# Nanobody mutants against a metal-sulfur cluster assembly factor

Target, a metal-sulfur cluster assembly factor from Verrucomicrobiota: MIREEALWEALRRVVDPELGCNIVDLGLVYELECREDRVRVHMTTTNPGCPLEGVLVAGAQQALLSVPGVTEAEVIVVHDPPWHPGLVRPEGWSDLHARD

Starting nanobody (numbered sequentially along the chain): EVQLVESGGGLVQAGGSLRLSCAASGFTDNDYTMYWYRQAPGKEREWVAAISPDGSTLYADSVKGRFTISRDNSKNTVYLQMNSLKPEDTAVYYCNVKRYKGYHITESYWGQGTQVTVSS

This is the structural model for those sequences.
């Protein structure tokens, strides 16, 4: 069966091109569900209307599909609640400080 | 049982200062991230500041340069020093503590809040 930890590890390889930090450490992944061979992710972007949203969605989808046993991956972009820097995991704070 | 108790709120004139405290009890270690949030009447709860177990800090843009978060691990207490207060800082301030295991938040606790009122 699919390991949930493997899905998270795959998503950590997806890097936000604006901040240079992976989407998991940035707190952009709001929800991860896995049922049998199907995965659904709810994620956001750091800015509403981000022109690179499609790149992030495609990257997240490909990362999930790379996990053994995954046959379908759905990535849904949401903006409620709005993202803010307080959602960044401590591991990602140094990347935010580097961008200041 | 885990308890978070905020204190230090009150009424202050614009330009003044207050120091908030959040005492955490029921924890067996200091491996948790501490946060301040605030909520003004009719508004959504807003993140203010955070401090990690190793002392790294992060601030919302609206408070950068005016507020300082710190922690005293020997007392399991987090502080928020609020300087140059403005009427828009008026809110109930909440302490939040989170603990992570791998990629999940495994514990999240909230205090009851302390009122801060800034008059012009």
């Amino acid at each position: 069966m699919i390991r949930e930890e493997a899905l998270w590890e795959a998503l950590r390889r997806v890097v936000d091109p604006e901040l240079g930090c992976n989407i998991v450490d940035l707190g952009l992944v709001y929800e991860l569900e896995c049922r049998e061979d199907r995965v659904r992710v709810h994620m956001t972007t750091t800015n509403p209307g981000c022109p690179l949203e499609g790149v992030l969605v495609a990257g997240a989808q490909q990362a999930l599909l790379s996990v053994p046993g995954v046959t379908e991956a759905e990535v849904i972009v949401v903006h409620d609640p709005p993202w803010h820097p307080g959602l960044v995991r401590p591991e990602g704070w140094s990347d935010l400080h580097a961008r200041d | 049982e885990v308890q978070l108790v905020e204190s230090g709120g009150g009424l202050v004139q614009a330009g003044g200062s207050l120091r908030l405290s959040c005492a955490a009890s029921g924890f067996t270690d200091n491996d948790y991230t501490m946060y301040w949030y605030r909520q003004a009447p009719g508004k959504e709860r807003e993140w203010v500041a955070a401090i990690s177990p190793d002392g790294s800090t992060l601030y919302a843009d609206s408070v950068k340069g005016r507020f300082t978060i710190s922690r005293d691990n020997s007392k399991n207490t987090v502080y928020l020093q609020m300087n140059s207060l403005k009427p828009e800082d008026t809110a109930v301030y909440y302490c939040n503590v989170k603990r992570y295991k791998g990629y999940h938040i495994t514990e999240s606790y909230w205090g009851q809040g302390t009122q801060v009122t800034v008059s012009s």

All structures and binding effects described here are computational predictions, not laboratory measurements.

## 1. T57->E, L58->F, Y100->F

With T57->E and L58->F in CDR2 and Y100->F in CDR3, the mutant ranks far lower than the starting design, which remains the parent. In the parent, binder T57 makes a backbone hydrogen bond to target H97, binder L58 rests against target P85, W93 and L96, and binder Y100 lies on target R89 and P90. The mutant has no reliable pose, so the responsible mutation is unclear.

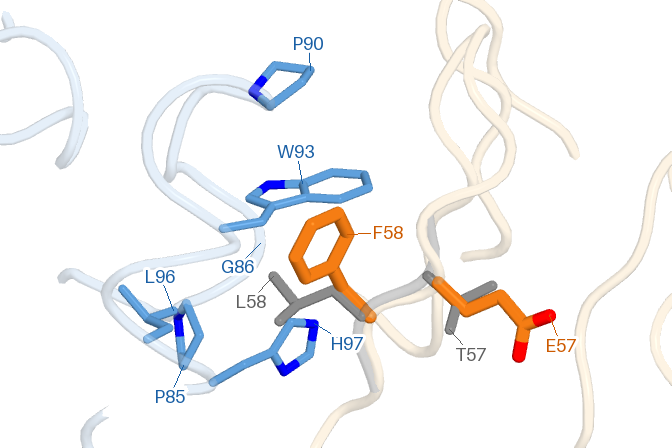
L58->F and T57->E overlaid on the parent's pose near target P85, W93, L96 and H97, with old side chains gray, new ones orange and target residues blue. Throughout, dashed lines are the polar contacts of just the one model drawn; some don't hold up in repeat predictions, and the text doesn't count them.

## 2. A50->E, Y103->S

A50->E (CDR2) with Y103->S (CDR3) is predicted to destabilize the complex severely. Binder A50 normally touches target W93, while binder Y103 spans target W8, E9, R12 and V24 and bonds through its backbone to R89. A charge against tryptophan or the loss of a broad ring could each explain why no convincing pose emerges.

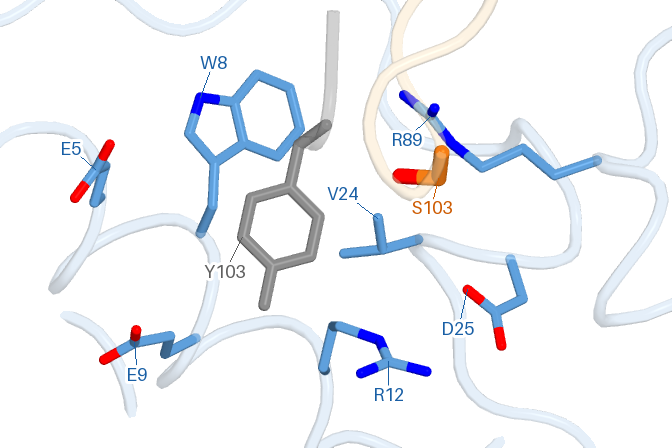
Y103->S overlaid on the parent's pose beside target W8, E9, R12 and V24.

## 3. I51->L, S56->F, Y103->T

Combining I51->L and S56->F in CDR2 with Y103->T scores far below the parent. Binder I51 only grazes target W93, whereas S56 sits against it. Phenylalanine may crowd that contact, and threonine cannot cover the same surface as tyrosine, but the binder's placement is too uncertain to tell.

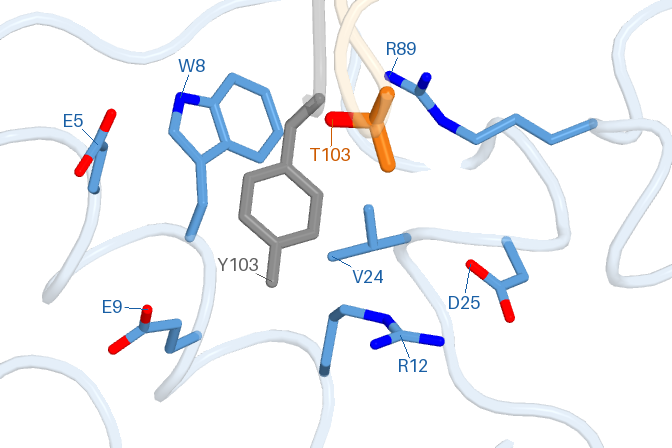
Y103->T overlaid on the parent's pose beside target W8, R12 and V24.

## 4. S52->R, L58->F, Y100->F

The mutant carrying S52->R, L58->F and Y100->F ranks much lower and lacks a dependable pose. Binder S52, in CDR2, fits against target P90 and W93, where arginine may be too large. Both phenylalanines also appear in mutant 1, so they may suffice to explain the loss.

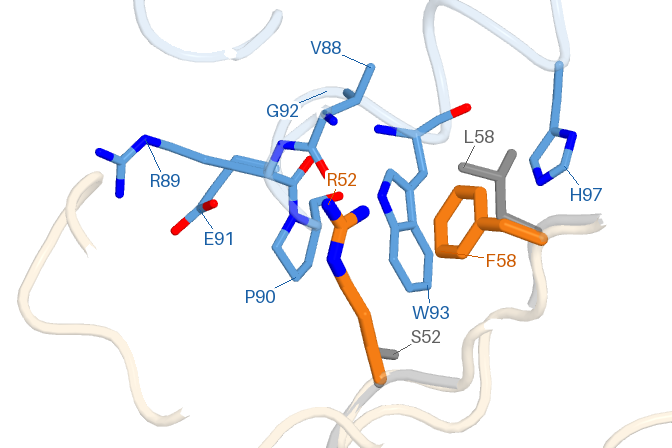
S52->R and L58->F overlaid on the parent's pose near target P90, W93 and H97.

## 5. T57->H, K98->E

Together, T57->H and K98->E are predicted to stabilize the complex, and both are carried into the new parent. Binder H57 keeps the backbone hydrogen bond to target H97, and CDR3 position 98 has no persistent target contact as lysine or glutamate. The contacts do not explain the gain.

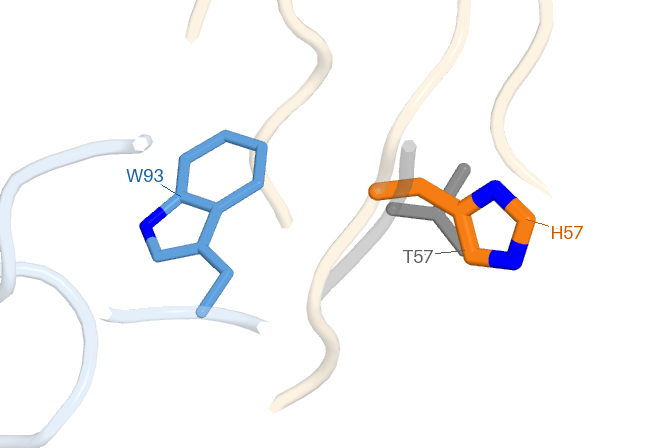
T57->H with target W93.

## 6. S52->L, H104->N

Pairing S52->L with H104->N in CDR3 scores well below the parent. There, binder S52 contacts target W93 and binder H104 hydrogen-bonds to target E4. Leucine adds bulk and asparagine may not reproduce the bond, though neither idea can be checked because the mutant finds no clear pose.

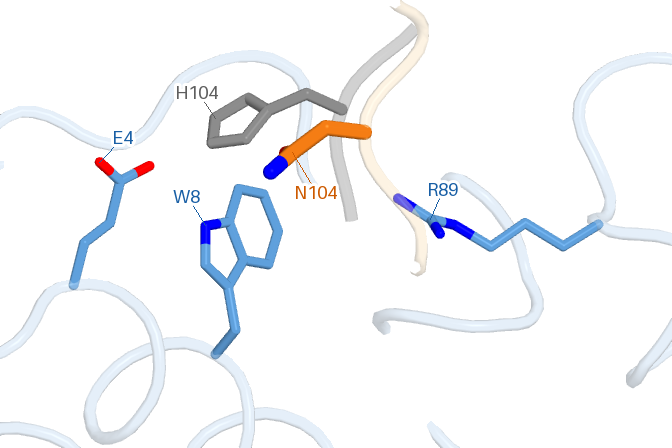
H104->N overlaid on the parent's pose near target E4 and W8.

## 7. L58->M, Y100->F

L58->M with Y100->F ranks lower. Binder M58 retains target W93 and L96 but trades P85 for H97, and binder F100 lies on target R89 as tyrosine did. Binder Y35 and Y37 gain hydrogen bonds to the target G86 backbone and H84, respectively, while binder H104 loses its bond to target E4. Since F100 is compatible with a pose here, F58 becomes the likelier shared problem in mutants 1 and 4.

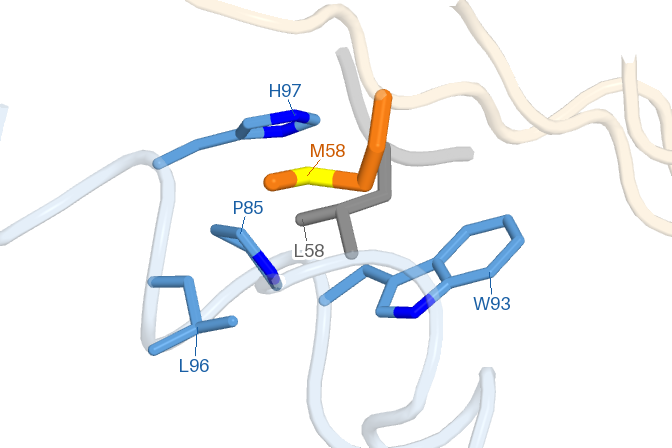
L58->M with target P85, W93, L96 and H97.

## 8. S52->P, L58->Y, Y103->D

Introducing S52->P, L58->Y and Y103->D is predicted to destabilize the complex greatly, leaving no trustworthy pose. Proline constrains CDR2 beside target W93, and tyrosine adds bulk where binder L58 meets target P85, W93 and L96. Aspartate removes the ring that covers target W8, R12 and V24. Any of these could be responsible.

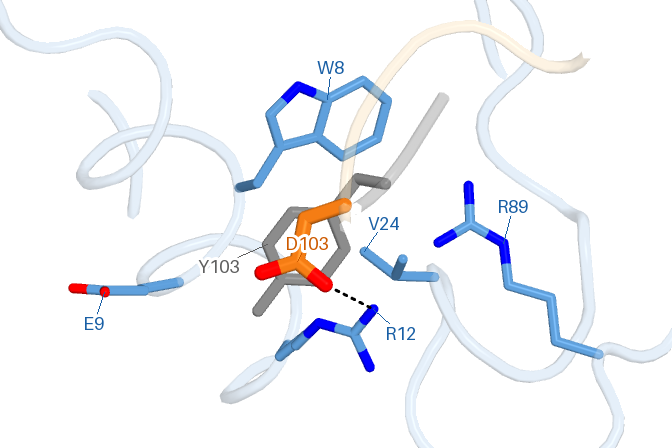
Y103->D with target W8, E9, R12 and V24.

## 9. T33->L, Y100->R

The pair T33->L (CDR1) and Y100->R scores above the parent and replaces it. Binder position 33 shifts from target W93 to P90, whose nonpolar ring suits leucine. Binder R100 gives up tyrosine's packing on target R89 and brings a like charge close to it. The leucine contact may outweigh that repulsion, but the two mutations are not tested separately.

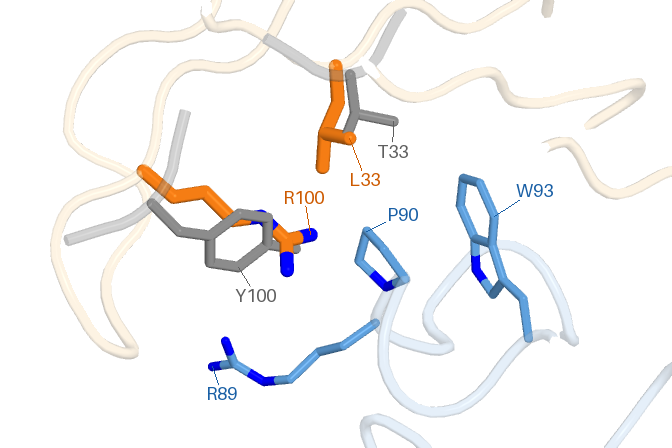
T33->L and Y100->R with target R89, P90 and W93.

## 10. L33->T, H57->T, R100->Y

Reverting L33->T, H57->T and R100->Y gives a mutant that ranks lower. Binder T33 returns from target P90 to W93, binder Y100 again rests on target R89, and the backbone bond from position 57 to target H97 persists. Removing the like-charge pair is evidently not enough to offset the other changes.

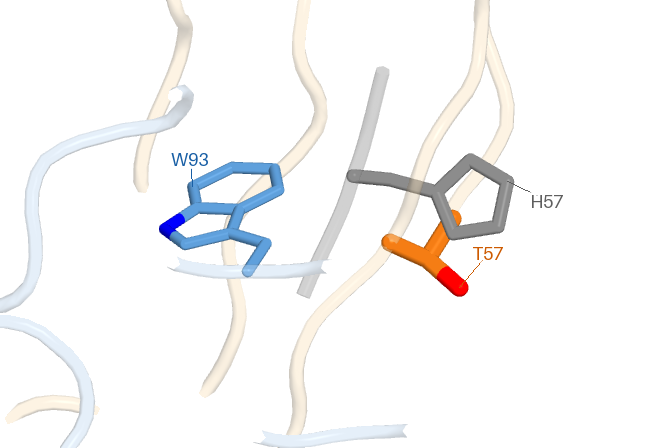
H57->T with target W93.

## 11. D54->G, H57->T

The CDR2 mutations D54->G and H57->T are predicted to destabilize the complex. Binder position 54 has no lasting target contact in either form, and T57 keeps the bond to target H97. Binder L33 adds target W93, binder Y35 engages target H84 and G86, and binder R100 no longer lies close to target R89. These seemingly helpful shifts leave the drop unexplained.

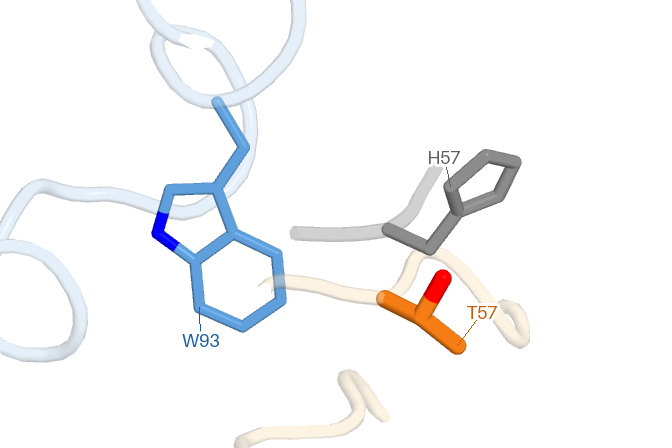
H57->T alongside target W93.

## 12. Y35->N, S56->E

With Y35->N (CDR1) and S56->E, the design scores below the parent. Binder Y35 lightly brushes target G86, whereas the shorter asparagine makes no regular contact. Binder E56 still meets target W93, although a charge may suit that ring poorly. Binder L33 also slips from target P90 to W93.

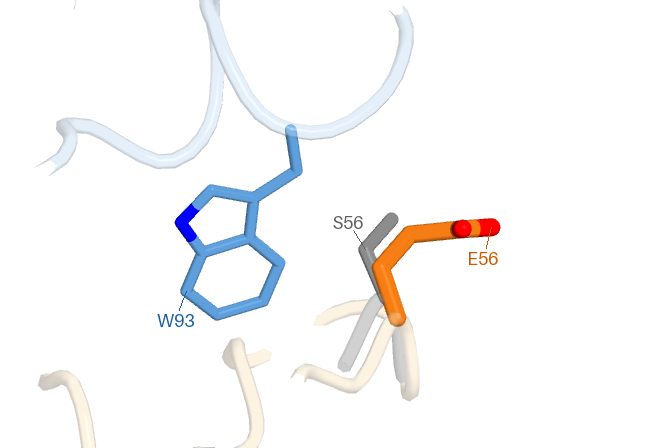
S56->E with target W93.

## 13. S56->G, Y103->R

S56->G together with Y103->R ranks far lower. Without a side chain, binder G56 hardly reaches target W93. Binder R103 still covers target W8, R12 and V24 and forms a salt bridge with E5, but it puts positive charge near R12 and loses the R89 contacts. The bond from binder H104 to target E4 also disappears. Neither the salt bridge nor new contacts from binder Y35 to target H84 and G86 appear to compensate.

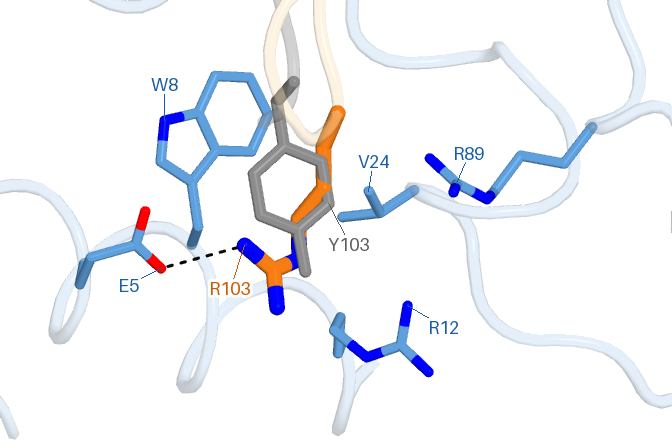
Y103->R with target E5, W8, R12, V24 and R89.

## 14. S52->Y, S56->E

Substituting S52->Y and S56->E is predicted to destabilize the complex sharply. Both binder serines lie against target W93 in the parent, and the mutant cannot be placed with confidence. Because mutant 12 holds a pose with E56, the bulky Y52 is the likelier cause.

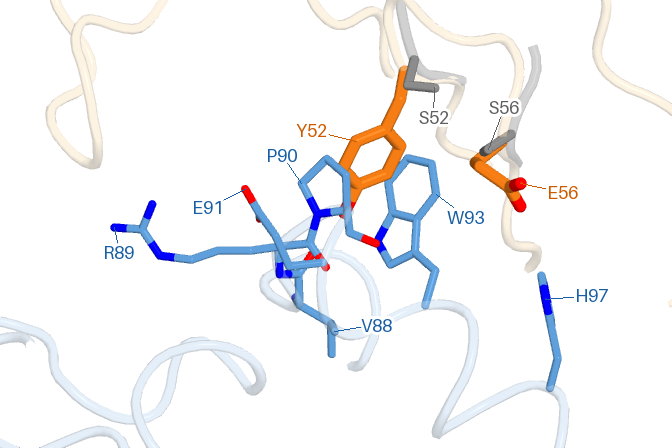
S52->Y and S56->E overlaid on the parent's pose near target P90, W93 and H97.

## 15. I51->F, H104->F

The double mutant I51->F, H104->F scores below the parent. Binder position 51 remains marginal to target W93, and binder S52 gains contact with target P90. Binder F104 lies against target E4 and W8 but cannot make histidine's hydrogen bond to E4. A nonpolar ring beside a carboxylate may be costly, as may extra bulk at position 51.

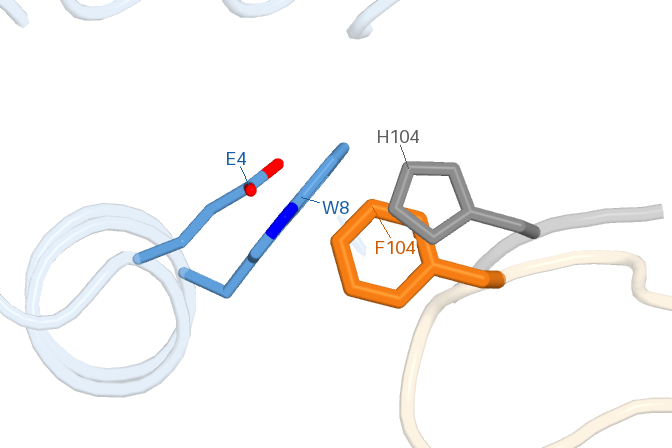
H104->F with target E4 and W8.

## 16. L58->V, K101->T, G102->E

L58->V, combined with K101->T and G102->E in CDR3, ranks higher, and all three mutations are kept. Binder G102 only skims target R89, whereas E102 forms a salt bridge and a backbone hydrogen bond with target R12, plausibly outweighing its proximity to the like-charged E9. Binder V58 keeps target W93 but releases P85 and L96, and position 101 stays out of steady contact.

Binder Y35 engages target H84 and G86, and binder R100 is no longer close to target R89. The hydrogen bonds from binder H57 to target H97 and from binder H104 to target E4 are lost.

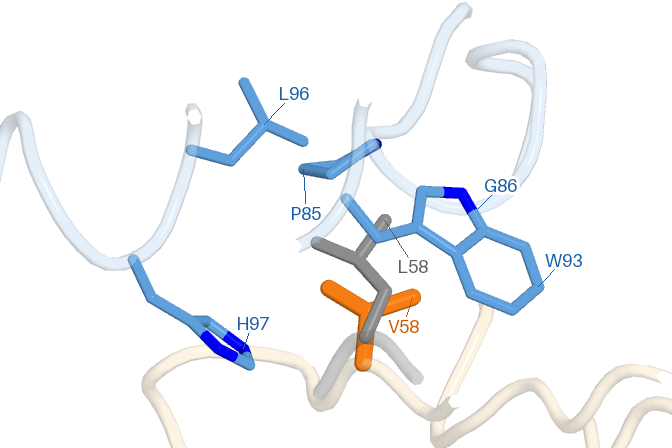
L58->V with target P85, W93 and L96.

## What the predictions favor

Mutant 16 is the best design overall, ranking far higher than the start with a confidently predicted interface.

Final sequence: EVQLVESGGGLVQAGGSLRLSCAASGFTDNDYLMYWYRQAPGKEREWVAAISPDGSHVYADSVKGRFTISRDNSKNTVYLQMNSLKPEDTAVYYCNVERRTEYHITESYWGQGTQVTVSS

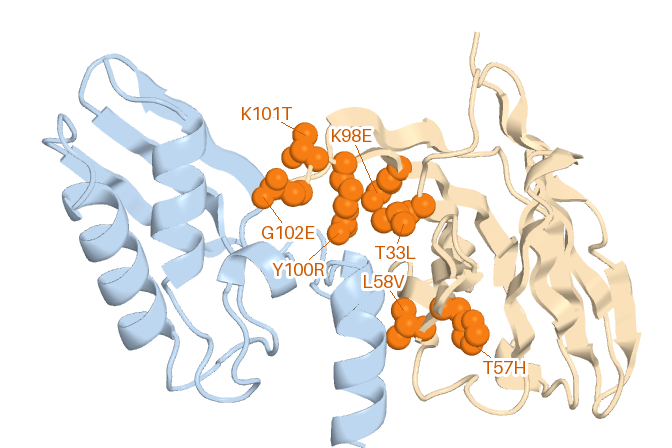
The final complex, with the target pale blue, the binder pale orange and side chains that differ from the start as orange spheres.

Because mutations come in groups, each positional preference is an inference. Around target W93 and P90, the predictions favor compact, uncharged binder residues: A50, S52, S56 and V58, with L33 on the proline. Along target H84 to G86, they favor the binder's aromatic Y35, Y37 and W47.

The target's W8, E9, R12 and V24 surface appears to want tyrosine at binder position 103, flanked by an acidic residue at 102 for target R12 and histidine at 104 against target W8. In the final model, binder R100 hydrogen-bonds to the target L87 backbone, and framework K64 pairs with target D100.

The changes to avoid are larger residues or proline at binder position 52, aromatic rings at 58, and small or charged replacements for Y103. Every mutant carrying one of these ranks far lower than its parent.